The target was the AP complex subunit sigma from Saccharomycetales.

Target sequence: MAIQFLLALNRQGKTRVSKWYVNASDEEKWKTESQVHKLICSRDHKNQSNFVQFQSRKLVYKRYAGLFFCFCIDVQDNELSYLESIRLLVEVLDSYFNNVCELDLVFNFYKVSEVIDEMFLSGEIEETSKDVILQRVQETAKLD

Starting binder sequence: DEEEEEALEEIRRLFEKFKKLRRRLRAEHKKNGDSEEAKKIKKEAKELYKRLRKMLAEYFDDYDDDFDDDDIDDLLR

Predicted complex (target, then binder):
């Protein structure tokens, strides 16, 4: 149960978070991010589906704070479990940044990467406790 | 890049001001709901955020966007 990549995109197509757990060239990453943006932003938000086929896999996404958070998962993976993982990520970021917004991700990209690394190891969910994740990330900030 | 450093400092200053307004808005919503004070704070925060986005677009080539009021409303909801 491992994601291939995690993205946070704004509505205009700018990537604010890009974490890849499979090998891809920068060109391949850029092309994929553009394709994901076009696919997600063209959808009717009233459709209620947060799942969409993407190539031979699935995208699970959710809009939070003007951003689309998107995980690329295997077609056999449980979409609802990954929606929960998106919710957890956003809740951790929202708590850490005190009401997270797009510019927090831009100005503090390193810390955002640390949060993701506490949650995932090689694309697999490593930690599911919001309080544990926050404690680890906040302790690192105190050291530097 | 001296001009960019000054712009970054001003952007950072305005962003901190915006974050303070968002905290005040959240506190007002919790205490009094969508009060007249909440509406005033929201209006000020929207104006500040619009200014921030324009400054980012002027100084950084990867900020080519016309932000949408719906995006700002979601942010301040």
């Amino acid at each position: 149960m491992a994601i291939q990549f995690l993205l946070a995109l704004n509505r205009q197509g700018k990537t604010r978070v890009s974490k890849w757990y499979v090998n891809a060239s920068d060109e391949e990453k850029w092309k994929t991010e553009s394709q994901v943006h076009k696919l997600i932003c063209s959808r009717d938000h009233k459709n209620q589906s947060n799942f969409v086929q993407f190539q031979s896999r699935k995208l699970v996404y959710k809009r939070y704070a003007g951003l689309f958070f998107c995980f690329c998962i295997d077609v056999q993976d449980n979409e609802l479990s990954y929606l929960e993982s998106i919710r957890l990520l956003v809740e951790v970021l929202d708590s850490y940044f005190n009401n997270v917004c797009e510019l927090d991700l831009v100005f503090n990209f390193y810390k955002v990467s640390e949060v993701i690394d506490e949650m995932f190891l090689s694309g697999e969910i490593e930690e599911t406790s919001k309080d544990v994740i926050l404690q680890r990330v906040q302790e690192t900030a105190k050291l530097d | 890049d001296e001009e960019e450093e000054e712009a970054l400092e001003e952007i950072r200053r305005l962003f901190e001001k915006f974050k303070k307004l968002r905290r005040r808005l959240r506190a007002e919503h919790k205490k009094n709901g969508d009060s007249e004070e909440a509406k005033k704070i929201k209006k000020e925060a929207k104006e500040l955020y619009k200014r921030l986005r324009k400054m980012l677009a002027e100084y950084f080539d990867d900020y080519d966007d016309d932000f949408d009021d719906d995006d700002i409303d979601d942010l301040l909801r």

All structures and binding effects described here were predicted by computation, not measured.

## Design 1

With R23->A/Y49->F/Y63->Q, predicted binding worsened, and the starting binder remained the working design. Its R23 had rested against target N98, Y49 against target L103, and Y63 against target R16 and V106. The variant could not be placed reliably, so lost packing was only a possible explanation.

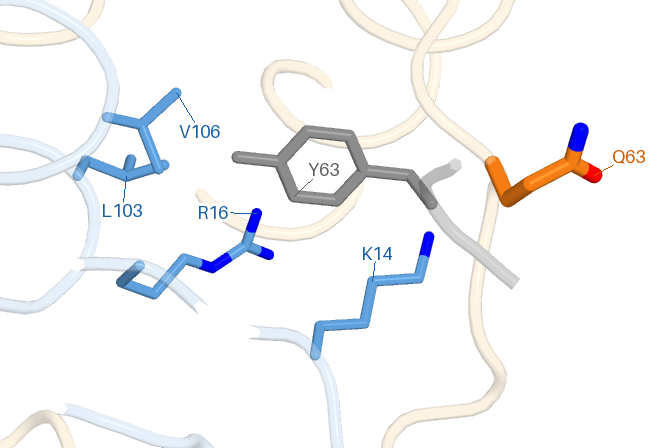
Binder Y63->Q near target R16, L103 and V106, with the old side chain gray, the new one orange and target residues blue. Dashes in these pictures mark polar contacts in a single prediction; a bond that most other predictions lack is treated as absent in the text.

## Design 2

The predicted outcome for F18->M/D64->E/D65->S, relative to the working design, was a loss. Binder F18 and D64 had only grazed target C101 and K14, respectively, while D65 lay against target Q12. No dependable complex emerged, and these light contacts did little to explain why.

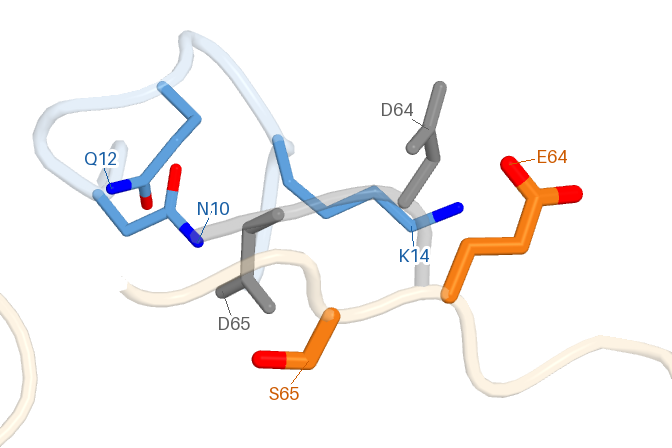
Binder D65->S and D64->E near target N10, Q12 and K14.

## Design 3

F15->Y/R22->W/D68->H was expected to strengthen binding, and this became the working design. On the binder's first helix, Y15 gave up contact with target C101 but kept L103, D104 and F107, adding hydrogen bonds to D104 and N108. Its hydroxyl plausibly suited the polar rim of this hydrophobic patch. Binder W22 preserved the hydrogen bond to the target's N99 backbone and also reached C101. In the binder's loop, H68 packed against target R11 where aspartate had formed a salt bridge. Binder R53 and D71 lost salt bridges to target E102 and R63, respectively. No replacement could be credited alone.

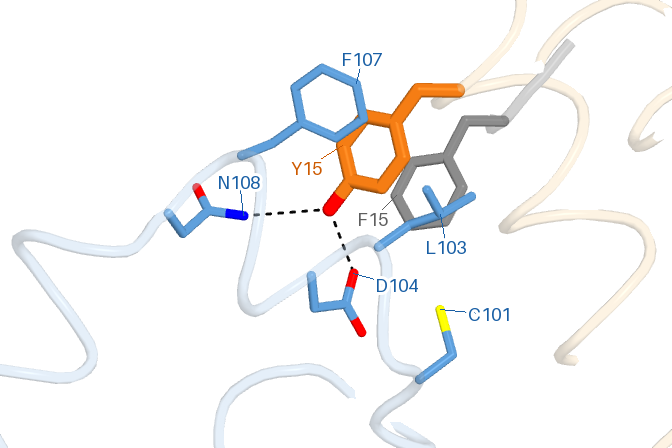
Binder F15->Y among target C101, L103, D104, F107 and N108.

## Design 4

With K19->Y/L75->I/L76->Q, the binder was predicted to grip the target much worse, and its placement was uncertain. Binder K19 had paired with target D104 and hydrogen-bonded to the backbone of F97 and N99, a charged role tyrosine could not fill. In the binder's tail, L75 had contacted target Y64 and A65, and L76 target V90 and E91.

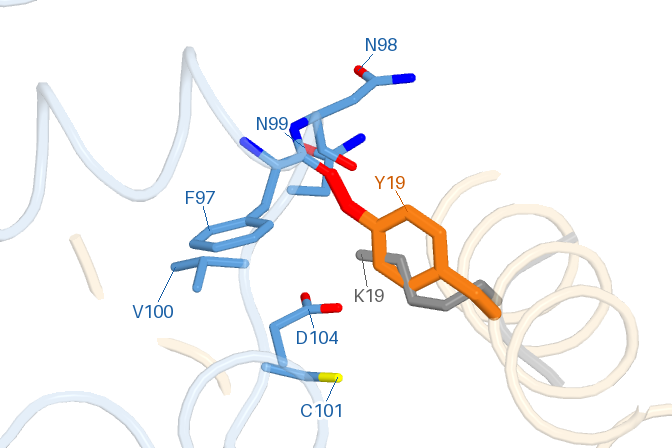
Binder K19->Y near target F97, N99 and D104.

## Design 5

Modelled binding with R23->L/D62->S/D71->E worsened sharply, leaving no trustworthy complex. Binder R23 had hydrogen-bonded to target F97 and N98, which a leucine side chain could not do. Binder D62 had lain against target K14, and D71 had engaged target R11 and the G66 backbone. Glutamate kept the charge but may have been too long.

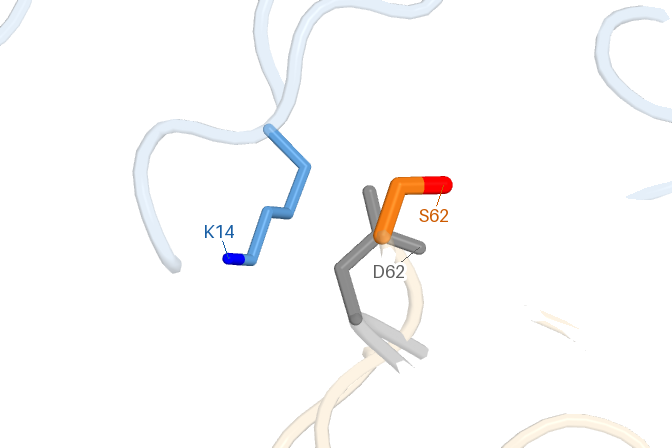
Binder D62->S near target K14, with the variant laid onto the earlier design's pose.

## Design 6

For L52->G/D64->S/D65->N/L76->I, the computed outcome was a large loss, without a reliable structure. Binder L52 had only brushed target L103, but glycine might have destabilized the binder's second helix. The loop replacements removed negative charges near target R11 and Q12, and isoleucine reshaped the side chain facing target V90 and E91.

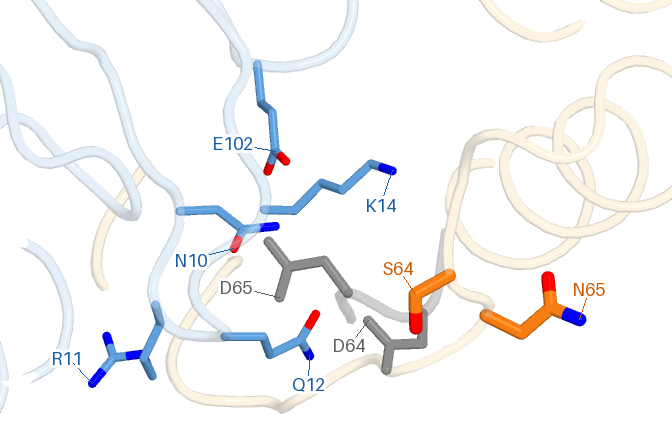
Binder D64->S and D65->N near target N10, R11, Q12 and K14.

## Design 7

L56->W/D62->T/D65->Q/D71->E was expected to weaken binding greatly. Binder L56 had sat at the edge of target L103 and F107, and the three aspartates along the stretch bearing target R11 and K14. Excess bulk or reduced charge attraction could have mattered, but the bound arrangement was too uncertain to tell.

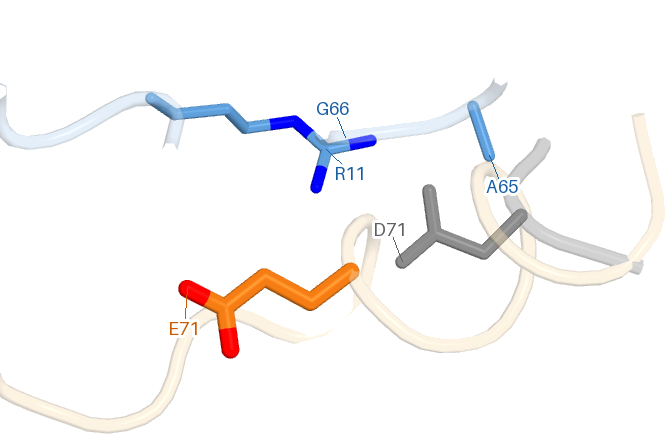
Binder D71->E near target R11, A65 and G66, with the variant laid onto the earlier design's pose.

## Design 8

With R26->Q/L52->F/D71->N/L75->I, the predicted grip was far poorer, and no convincing complex formed. Binder R26 had rested on target N99, L52 near target L103, and L75 on target Y64 and A65. Asparagine at binder position 71 could not sustain the salt bridge to target R11, one possible cost among several.

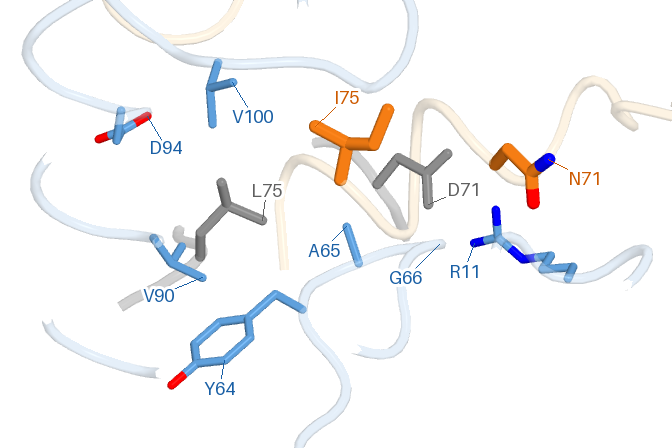
Binder L75->I and D71->N near target R11, Y64 and A65, with the variant laid onto the earlier design's pose.

## Design 9

Predicted binding with F18->A/L56->I/L76->F fell steeply, again with no dependable placement. Alanine removed the binder ring that had covered target L103, plausibly thinning the hydrophobic contact. The other replacements altered shape beside target F107, at position 56, and target V90 and E91, at position 76.

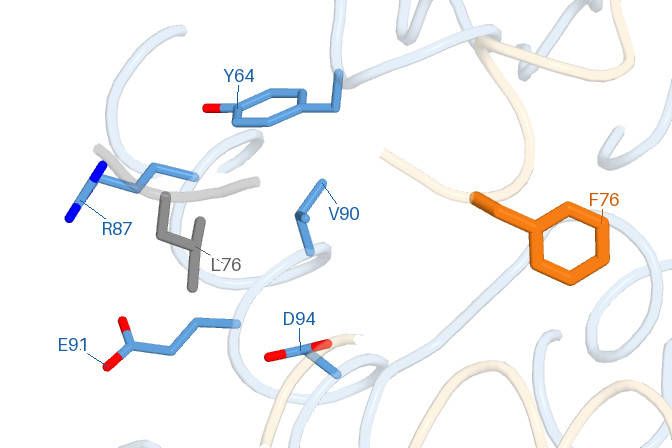
Binder L76->F near target Y64, V90 and E91, with the variant laid onto the earlier design's pose.

## Design 10

Against the working design, L52->F/L56->F/D64->L/H68->Q came out as a predicted loss. Binder F52 packed against target L103 and F107, but F56 and L64 found no consistent partner, the latter giving up target Q12. Binder Q68 left target R11 and only skimmed Q12. Added hydrophobic contact apparently did not offset the looser loop.

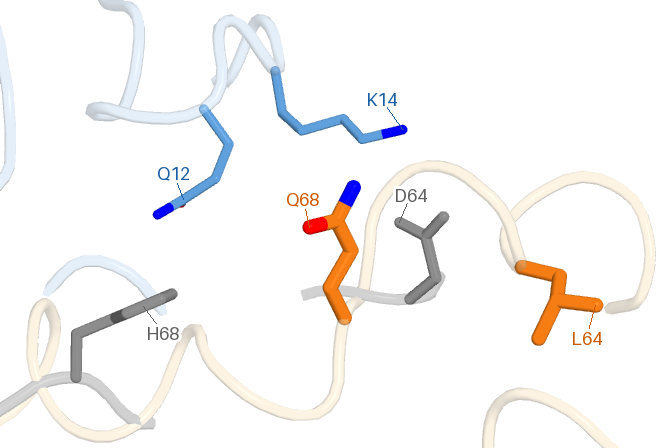
Binder D64->L and H68->Q near target Q12 and K14, with the old binder laid onto the new pose.

## Design 11

Y15->N/F18->N/L56->Q/L76->Y was expected to weaken binding severely. Binder Y15, F18 and L56 had all faced target L103, and small or polar amides probably made poor partners for it. Binder L76 also gained bulk beside target V90. Without a reliable structure, this remained an inference.

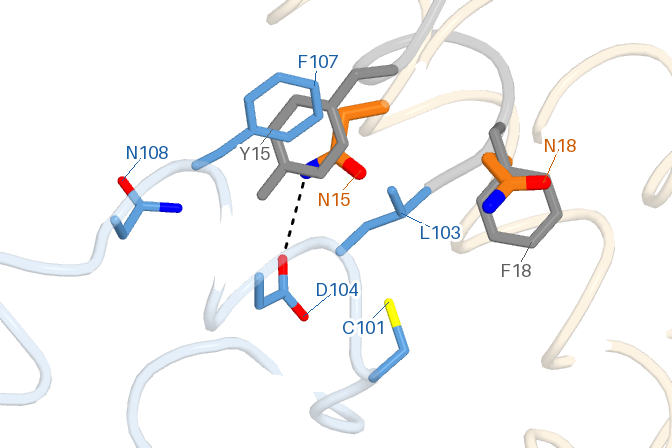
Binder Y15->N and F18->N near target L103, D104, F107 and N108.

## Design 12

With W22->Y/R23->F/L75->M, the modelled grip was much worse and the binder's position unresolved. Binder W22 and R23 had hydrogen-bonded along the target's F97 to N99 stretch, and L75 had met target Y64 and A65. Phenylalanine's lack of a side-chain donor may have contributed.

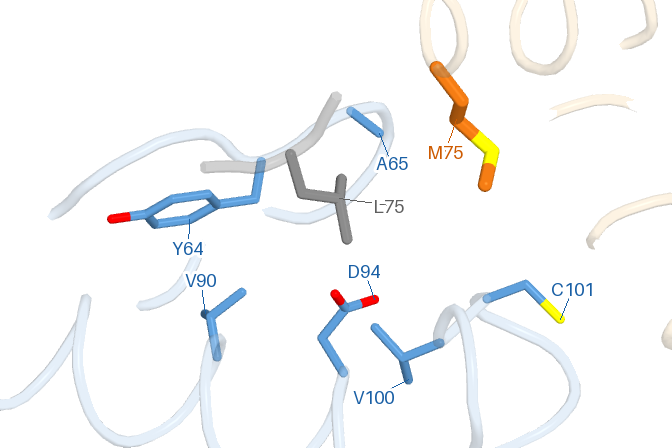
Binder L75->M near target Y64, A65 and V100, with the variant laid onto the earlier design's pose.

## Design 13

Predicted binding with I11->A/R12->V/L52->V/Y63->F improved greatly, and all four replacements entered the working design. Binder A11 kept contact with target F107, and V12 joined it where arginine had made no lasting contact. Binder V52 packed against target L103 and F107, which leucine had scarcely reached. In the loop, F63 settled against target R16, E102, L103 and V106, whereas tyrosine had merely grazed R16. Compact nonpolar side chains and a ring without a hydroxyl seemed to allow a closer fit, though their shares could not be separated.

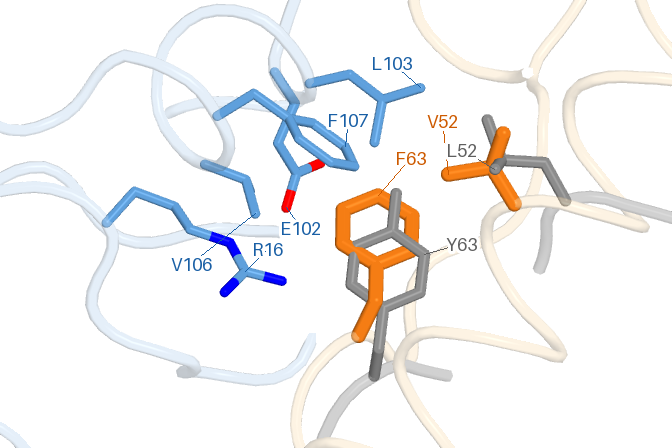
Binder Y63->F and L52->V near target R16, E102, L103, V106 and F107.

## Design 14

The computed outcome for R53->M/D74->E/L75->V was a gain, making this the working design. Binder R53 and D74 had lacked steady partners. Now M53 packed against target L103, which suited its nonpolar chain, and the longer E74 hydrogen-bonded to target N99. Binder V75 retained leucine's contacts with target Y64 and V100. Elsewhere, binder R26 gained a salt bridge to target D94, and F18 shifted from target L103 to C101.

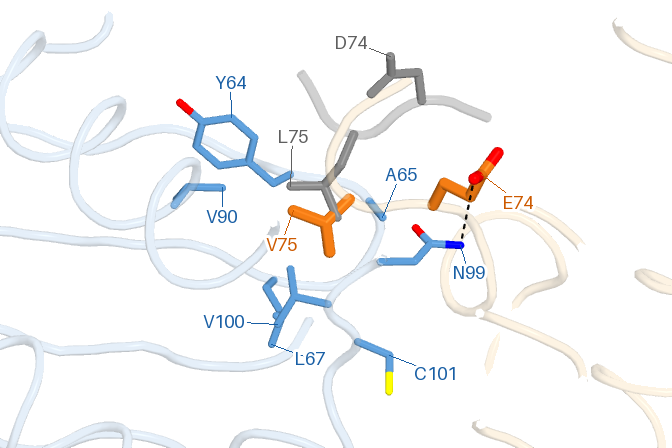
Binder L75->V and D74->E near target Y64, N99 and V100.

## Design 15

R26->N/D73->V/V75->M was expected to weaken binding considerably. Binder N26 lost arginine's salt bridge to target D94 and hydrogen bond to N99, while position 73 stayed marginal beside target A65. Binder M75 reached further, to target L67, F69 and C101, but D71 lost its salt bridge to target R63. The broader packing seemingly did not compensate for the lost charge pairs.

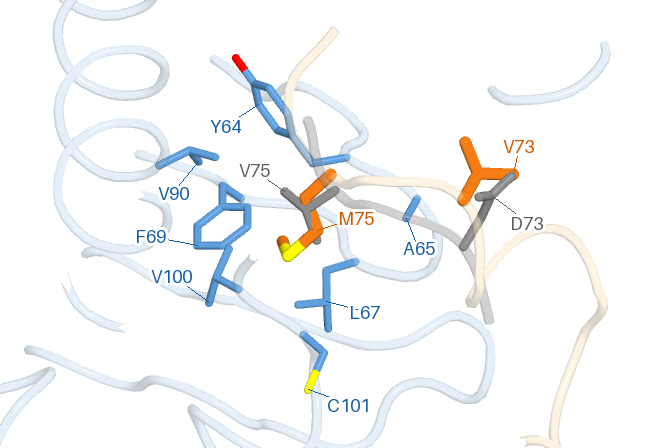
Binder V75->M and D73->V near target Y64, A65, L67, F69 and V100.

## Design 16

With W22->F/R23->Y/D71->E/V75->A, the binder was predicted to hold the target far less well. Binder F22 still touched target N99 but without the backbone hydrogen bond, and Y23 hardly reached target N98. Binder E71 lost the salt bridges to target R11 and R63 and lay near the like charge of target E102, although binder D70 picked up R11. Binder A75 left target Y64 and V100, presumably being too short.

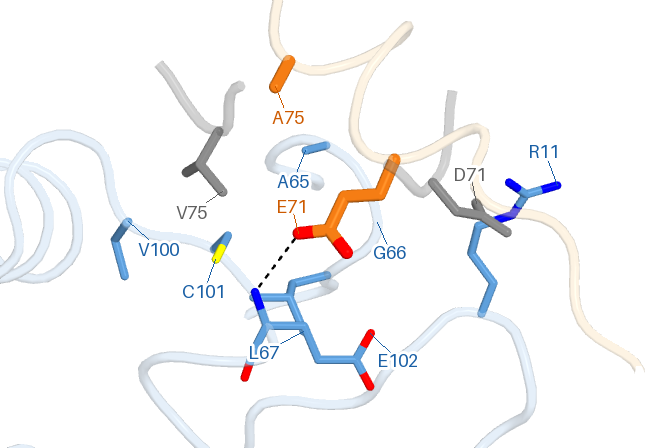
Binder D71->E and V75->A near target R11, V100 and E102.

## Design 17

Modelled binding with M53->R/L56->T/E74->D worsened markedly. Binder R53 lost methionine's contact with target L103, while T56 still met target F107, though with a more polar side chain. Binder D74 abandoned target N99 for a salt bridge with R63 and contacts with Y64 and A65. The result was consistent with M53 and E74 being useful, but L56->T confounded the comparison.

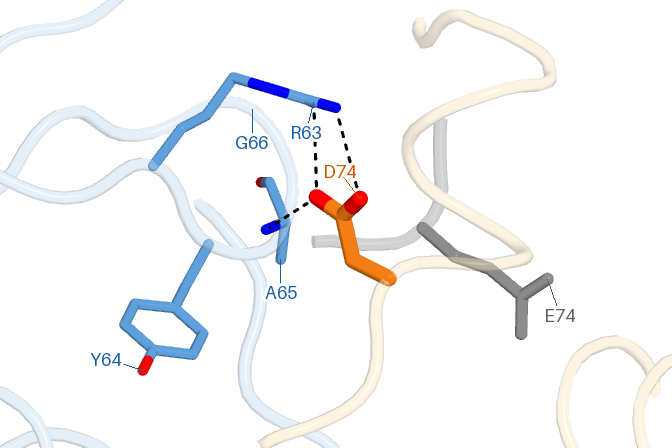
Binder E74->D near target R63, Y64 and A65, with the old binder laid onto the new pose.

## What the target wanted

Design 14 was the best overall, with a confidently modelled interface and predicted binding far better than the start. It carried the replacements from designs 3, 13 and 14.

Final binder sequence: DEEEEEALEEAVRLYEKFKKLWRRLRAEHKKNGDSEEAKKIKKEAKELYKRVMKMLAEYFDDFDDDFHDDDIDEVLR

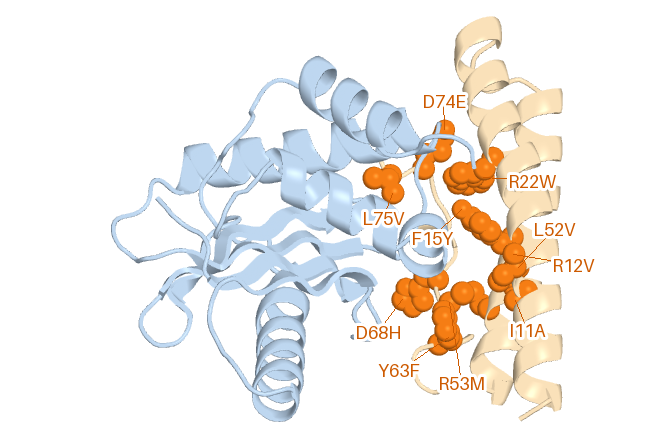
The whole final complex, with the target pale blue, the binder pale orange and side chains that differ from the start as orange spheres.

The predictions favored nonpolar cover for target L103, V106 and F107, supplied by binder V12, V52, M53, L56 and F63. Tyrosines at binder positions 15 and 49 combined that packing with hydrogen bonds, Y15 to target D104 and N108, and Y49 to target E102.

Along the target's D94 to D104 stretch, they favored long, positively charged side chains, with binder K19 paired to D104, R26 to D94 and R23 resting on N98. Binder F18 covered target C101, while W22 and E74 met target N99. The target's basic R11 and R63 suited the short aspartate at binder position 71. Binder V75 and L76 provided medium-sized aliphatic contacts around target Y64, V90 and V100.

The predictions argued against putting polar amides on the L103 patch, replacing binder K19, R23 or R26 with uncharged residues, lengthening or neutralizing D71, and shrinking V75 to alanine. Every replacement was made alongside others, so these preferences were inferred from combinations and not established one position at a time.